The starting design is a nanobody lying across a largely helical, hydrophobic face of levodione reductase from Streptomyces, with all three CDR loops in contact.

Target sequence: MVDAVVAAAVDAFGGIDVLVNNAGVMDSMSAPLDVTDAEWERVLRINLTAPFLLTRAVLPHLFAAGGGAVVNTASEAALRGSAAGTAYTVSKHGVLGLTRSLSVMYRDQGVRANAIVPGGTITGISTGLEIDREAHGPAVVGRYMVNMGRVSEAEEQAAVIVFLASDAASSINGVVLPVDNGWSAV

Starting nanobody: QLQLVESGGGLVQPGGSLRLSCEASGFTFRLYPMYWYRQAPGKQRELVAFIKILGKTGYADSVKGRFTISRDNAKNTVYLQMNSLRPEDTAIYYCVTSGIEDLEVRKYWGKGTPVTVSS

Structure prediction before any mutation:
Amino acid sequence: MVDAVVAAAVDAFGGIDVLVNNAGVMDSMSAPLDVTDAEWERVLRINLTAPFLLTRAVLPHLFAAGGGAVVNTASEAALRGSAAGTAYTVSKHGVLGLTRSLSVMYRDQGVRANAIVPGGTITGISTGLEIDREAHGPAVVGRYMVNMGRVSEAEEQAAVIVFLASDAASSINGVVLPVDNGWSAV
Amino acid sequence: QLQLVESGGGLVQPGGSLRLSCEASGFTFRLYPMYWYRQAPGKQRELVAFIKILGKTGYADSVKGRFTISRDNAKNTVYLQMNSLRPEDTAIYYCVTSGIEDLEVRKYWGKGTPVTVSS
Repeated sequence: MVDAVVAAAVDAFGGIDVLVNNAGVMDSMSAPLDVTDAEWERVLRINLTAPFLLTRAVLPHLFAAGGGAVVNTASEAALRGSAAGTAYTVSKHGVLGLTRSLSVMYRDQGVRANAIVPGGTITGISTGLEIDREAHGPAVVGRYMVNMGRVSEAEEQAAVIVFLASDAASSINGVVLPVDNGWSAV
Repeated sequence: QLQLVESGGGLVQPGGSLRLSCEASGFTFRLYPMYWYRQAPGKQRELVAFIKILGKTGYADSVKGRFTISRDNAKNTVYLQMNSLRPEDTAIYYCVTSGIEDLEVRKYWGKGTPVTVSS
């Protein structure tokens, strides 16, 4: 599959009943003063605007199916300022807002919307971004990386996504669920 | 790079059985629906069966009760068990998935595996 900008969509006989927004790009780990307009625009567009646009396009199909599930991939940076650069952090906090809004606005139409908060994850995705470890942002963030712990496999994240989409999670709506091996507990 | 590699096709007599396999790589298989399509000589491709990420399945009317789709997420493999085969099941069978790229739904096709049902 192409880079993390691809969101999984379910286009199957019998309509669409699950949307997984698993797209995202990392930023350069820049602190606010060092974030370029281009980086800001690109990161927000891919990590936040695109999931919104896709969700809006899919919602009528979820309604036609009598409801369904949306699972959004956020990040540890959605909960902490110390996990990524400024643009990425803002974009992933925004994904939590989108998730909560969806869960409230459409629960009476049978839509459940939840977010996972992955920690370090092995994905095999190359972003092409180089991190200047001596720049202010990476230096600050780097001091907190001791708290991250074990890096997980993509399948570990996928297992939780599938659970949240399933009927086993029928009363789970609007949750922000860390799947980060305890990173957010420290 | 996304790859879908079908196997298990061949020549079989009417009433026989075959099991098709499709091995997937280059994407997180568990998060994607899987489909089998077929194309008979001189005909358009048609959907045969699907399996969604939560396990829900569906079938074309012409194969209901005879074909079973399943998936093994640990092996990144989708299967099509084809029983009680008929000459009209003769076709090239394709493993397919779908996803979204650039906000557009896109389908990704395997190369196909031929199935011939004849006496």

Numbering runs sequentially along each chain, with no antibody scheme. In CDR1, R30 and L31 rest on the helix around target A158. In CDR2, F50 meets target F13 and K52 pairs with target D17, while CDR3's I100 and L103 cover target A50, L53 and L54. Every structure and binding effect described here is computed, not measured. Each design modifies the best so far, called the incumbent.

What happens with R30Y and Y35T in CDR1? R30 forms a salt bridge with target E155 and leans on A159 and V162, while Y35 grazes target D11. The pair is predicted to destabilize the complex strongly. No reliable pose emerges, so contacts cannot explain why.

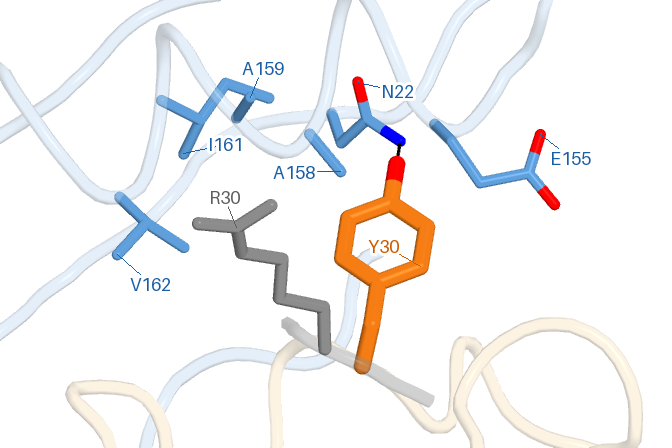
R30Y near target E155, A158 and V162, with the old side chain gray, the new one orange and target residues blue. Throughout, dashed lines are the polar contacts of just the one model drawn; the description keeps to bonds found in a majority of the models.

How do S98A and V105L fare in CDR3? S98 brushes target A9, and V105 has no lasting contact. These swaps are predicted to stabilize the complex and pass into the new incumbent. A98 makes no consistent contact and L105 just reaches target V10. Extra hydrophobicity may suit this nonpolar patch, though the contacts offer little evidence.

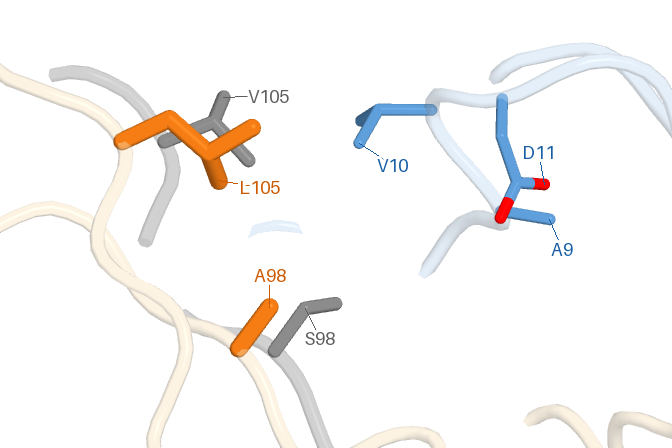
V105L and S98A beside target A9, V10 and D11.

What about Y32I, F50L and K52Y together? Y32 rests on target V5 and F50 on target F13, while K52 bonds to target D17 and the G15 backbone. A large destabilization is predicted. L50 keeps its partner, but I32 loses contact and Y52 only skims the surface. The missing packing and polar bonds could both contribute.

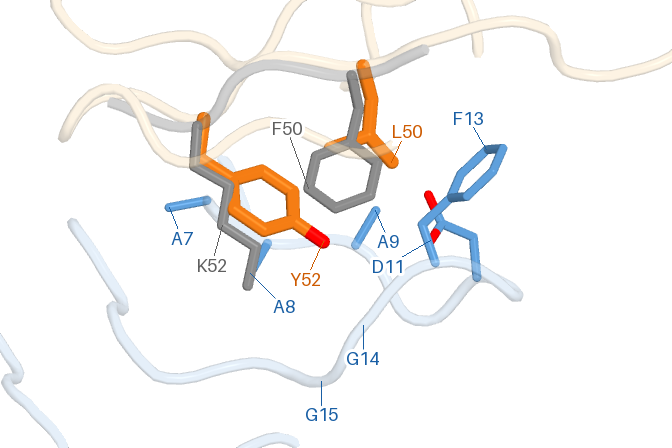
K52Y and F50L with target A9, D11, F13 and G15.

What do R30M and L105R do? In the incumbent, R30 pairs with target E155 and lies along A158, A159 and V162, and L105 lightly touches target V10. The design is predicted to destabilize the complex severely. The nanobody shifts, M30 retains only target A158, and R105 finds no steady partner, suggesting that contacts are surrendered without compensation.

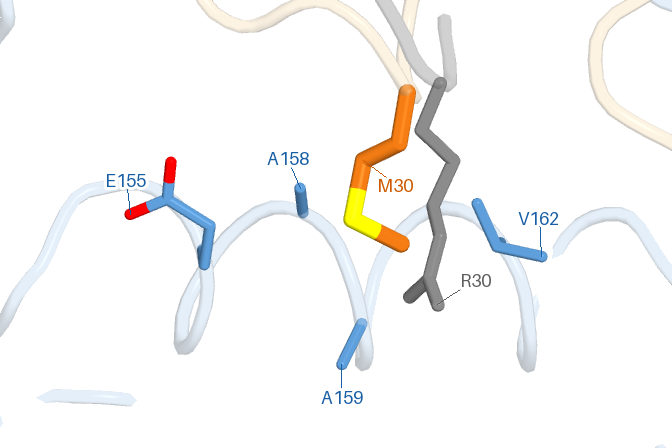
R30M against target E155, A158, A159 and V162.

How does R30Y behave alongside T28N? T28 skims target A154, E155 and A158, on the helix that R30 grips. The computed result is again strongly destabilizing. Y30 packs only against target A158, and N28 grazes target A154. Losing the salt bridge and some packing, with nothing gained elsewhere, is a plausible cause.

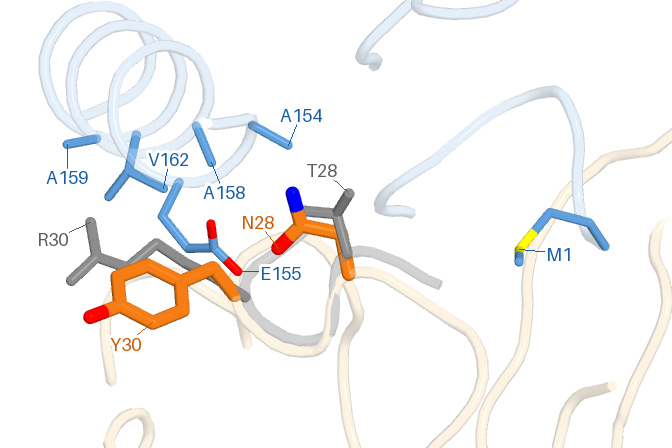
R30Y and T28N near target A154, E155 and A158.

What if CDR2 takes F50S and L54Y? F50 lies against target F13, and L54 against target V18, A165 and S166. This is predicted to destabilize the complex. Y54 hydrogen-bonds to target D17 and other contacts appear elsewhere, but S50 hardly reaches target F13. The lost aromatic packing may outweigh those gains.

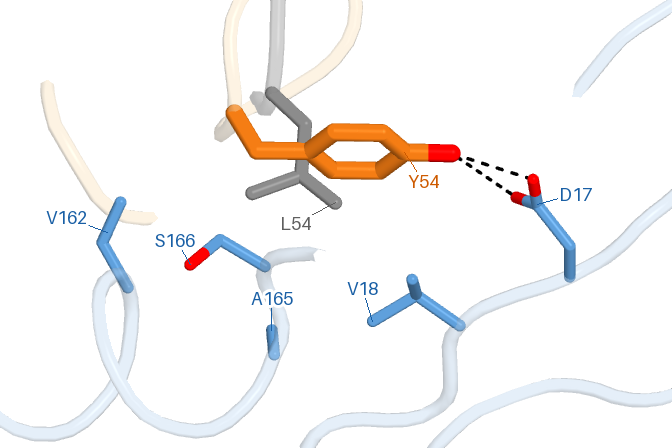
L54Y among target D17, V18, A165 and S166.

How do the bulkier Y32W and G99F fare? Y32 contacts target V5, whereas G99 has no regular partner. Together they are predicted to destabilize the complex. Neither new ring settles on the target, so the added bulk seems to offer nothing in return for the lost contact.

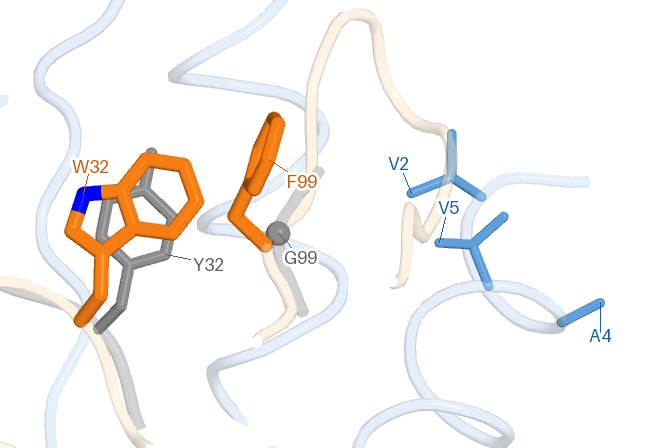
Y32W and G99F with target V2, A4 and V5.

What comes of R30F with E101K? R30 holds its salt bridge to target E155, and CDR3's E101 has no steady contact. The prediction is a sharply destabilized complex. F30 preserves the packing on target A158, A159 and V162, and K101 stays unengaged. The unreplaced salt bridge is a suspect, but so is the charge reversal.

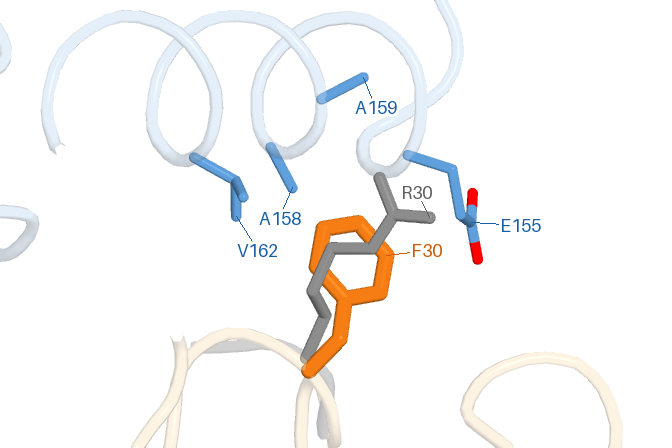
R30F beside target E155, A158, A159 and V162.

Where do Y32F, Y35L and I53Y lead? Y32 sits on target V5, Y35 brushes target A9 and V10, and I53 grazes target V18 and V20. The trio is predicted to destabilize the complex greatly. F32 keeps its contact and L35 has none. Y53 now presses on target V18, while the nanobody's L54 loses target V18 and A165, as though the new ring displaces its neighbor.

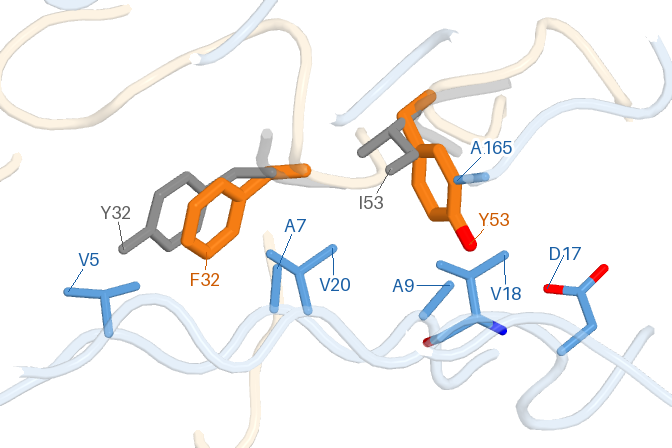
I53Y and Y32F near target V5, V18 and A165.

What about I53V, paired with Y108W in CDR3? I53 only just reaches target V18 and V20, and Y108 has no lasting contact. The swaps are predicted to destabilize the complex. V53 brushes target V162 instead and W108 remains unengaged, changes too faint to explain the outcome.

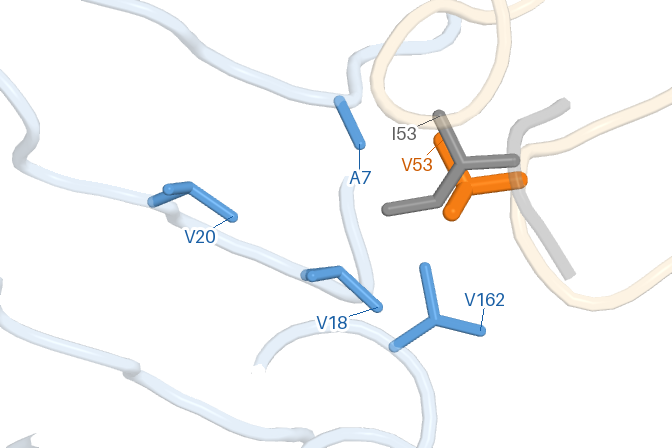
I53V with target A7, V18, V20 and V162.

And if I53V comes with D102T? I53 starts from the same light contacts, and CDR3's D102 has no steady partner. Here the predicted destabilization is large. V53 skims target A7 and V162, and T102 holds nothing. The aspartate may matter for loop shape or charge, but the contacts do not settle it.

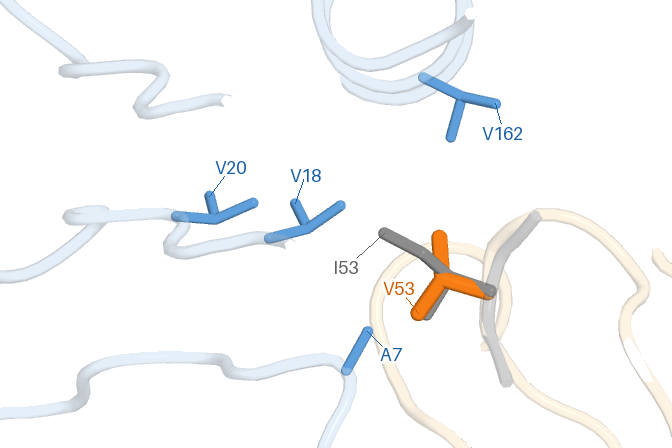
I53V amid target A7, V18, V20 and V162.

What follows from R30I and K52N? R30 and K52 supply the salt bridges to target E155 and D17, respectively. This design is predicted to stabilize the complex and becomes the incumbent. The pose shifts, with I30 against target A158 and V162 and N52 lightly touching target D17. New salt bridges join the nanobody's K56 to target D17 and its D102 to target R45, while L103 gains target V2. The original bridges appear dispensable when others replace them, though neither swap can be credited alone.

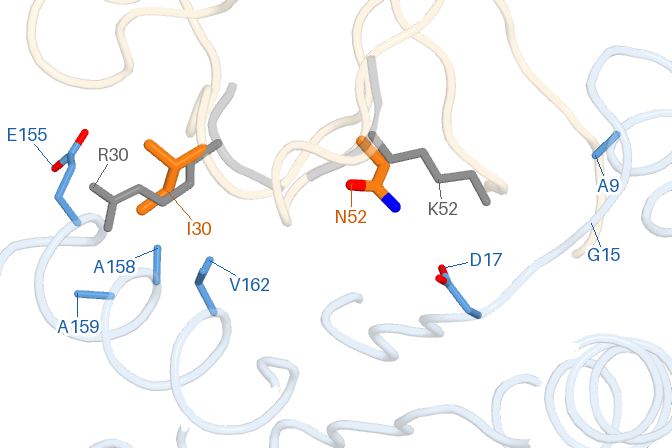
R30I and K52N near target D17, E155, A158 and V162.

How does CDR3 respond to G99E, E101R and R106L? None of the old residues contacts the target consistently. The combination is predicted to stabilize the complex, so all three swaps carry forward. The new residues make no steady contacts either. An effect on loop conformation or electrostatics is possible, but speculative.

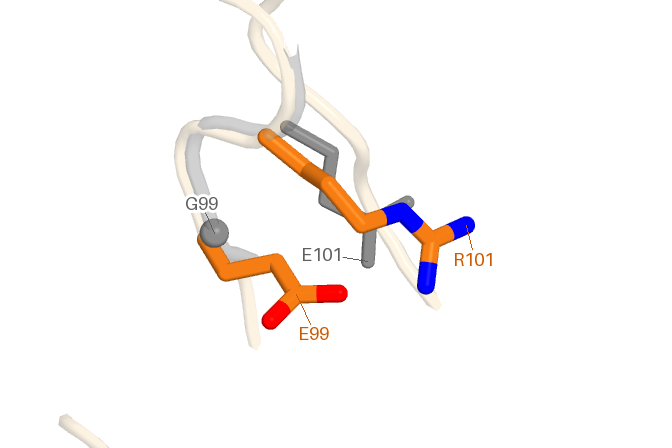
G99E and E101R, with no target residue close enough to draw.

What is the effect of N52G, A98S and L105I? In the incumbent, N52 now hydrogen-bonds to target D17, A98 sits against target F13, and L105 against target A9. The swaps are predicted to destabilize the complex. All three positions lose their hold, suggesting that these modest contacts matter collectively.

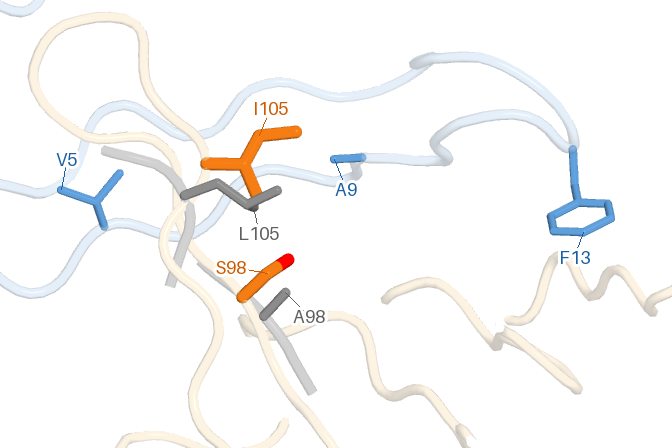
L105I and A98S beside target V5, A9 and F13.

What happens with T28N and A98W? T28 skims the helix around target A154, and A98 touches target F13. Predicted stability is essentially unchanged, and the incumbent stays. N28 hydrogen-bonds to the backbone of target A154, W98 covers target A9 and F13, and the nanobody's Y35 and Y37 gain bonds to the target backbone. However, F50 loses target F13, so gains and losses may cancel.

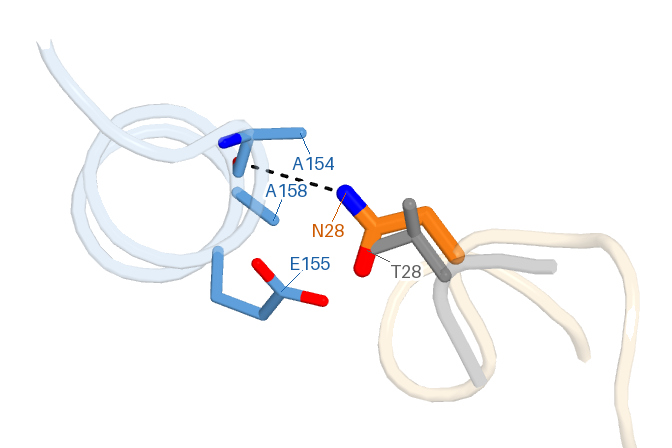
T28N next to target A154, E155 and A158.

How do Y35F, I100R and L103I fare? Y35 rests on target F13, I100 on target V5 and L54, and L103 on target V2, A50 and L53. The design is predicted to destabilize the complex heavily. In a shifted pose, F35 loses contact, I103 trades target V2 for R45, and R100 bonds to the backbone of target A23 and I46. A charged side chain probably suits I100's hydrophobic site poorly, although the other swaps may share the cost.

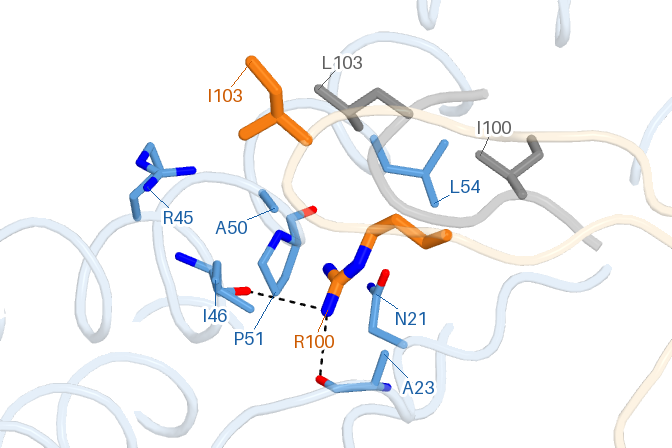
I100R and L103I among target A23, R45, I46, A50 and L54.

The best design overall carries R30I, K52N, S98A, G99E, E101R, V105L and R106L. It is predicted to form a far more stable complex than the start, with a confidently modelled interface.

Final nanobody: QLQLVESGGGLVQPGGSLRLSCEASGFTFILYPMYWYRQAPGKQRELVAFINILGKTGYADSVKGRFTISRDNAKNTVYLQMNSLRPEDTAIYYCVTAEIRDLELLKYWGKGTPVTVSS

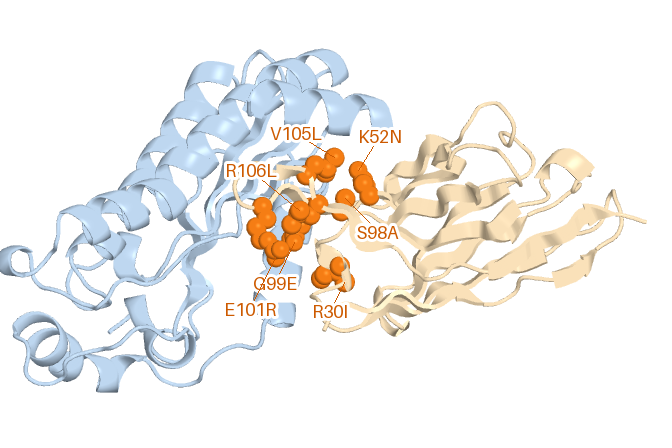
The final complex, with the target pale blue, the nanobody pale orange and side chains that differ from the start as orange spheres.

Against this target, the predictions favor aliphatic side chains over most of the interface. I30 and L31 cover target A158, I161 and V162, and the nanobody's L54 covers target V18, A165 and S166. I100 and L103 take target V2, V5, A50, L53 and L54, while L105 meets target A9. Target F13 is a hub, surrounded by aromatic Y35 and F50, small A98 and the long side chain of K107. Target D17 favors polar partners, here a hydrogen bond from N52 and a salt bridge from K56.

The predictions disfavor designs that drop a salt bridge without replacing it, shrink F50 to serine, put a large ring at position 53 or place arginine at 100. Every design that replaces Y32 also loses ground. Because the swaps come in groups, these cautions apply more firmly to the combinations than to any single residue.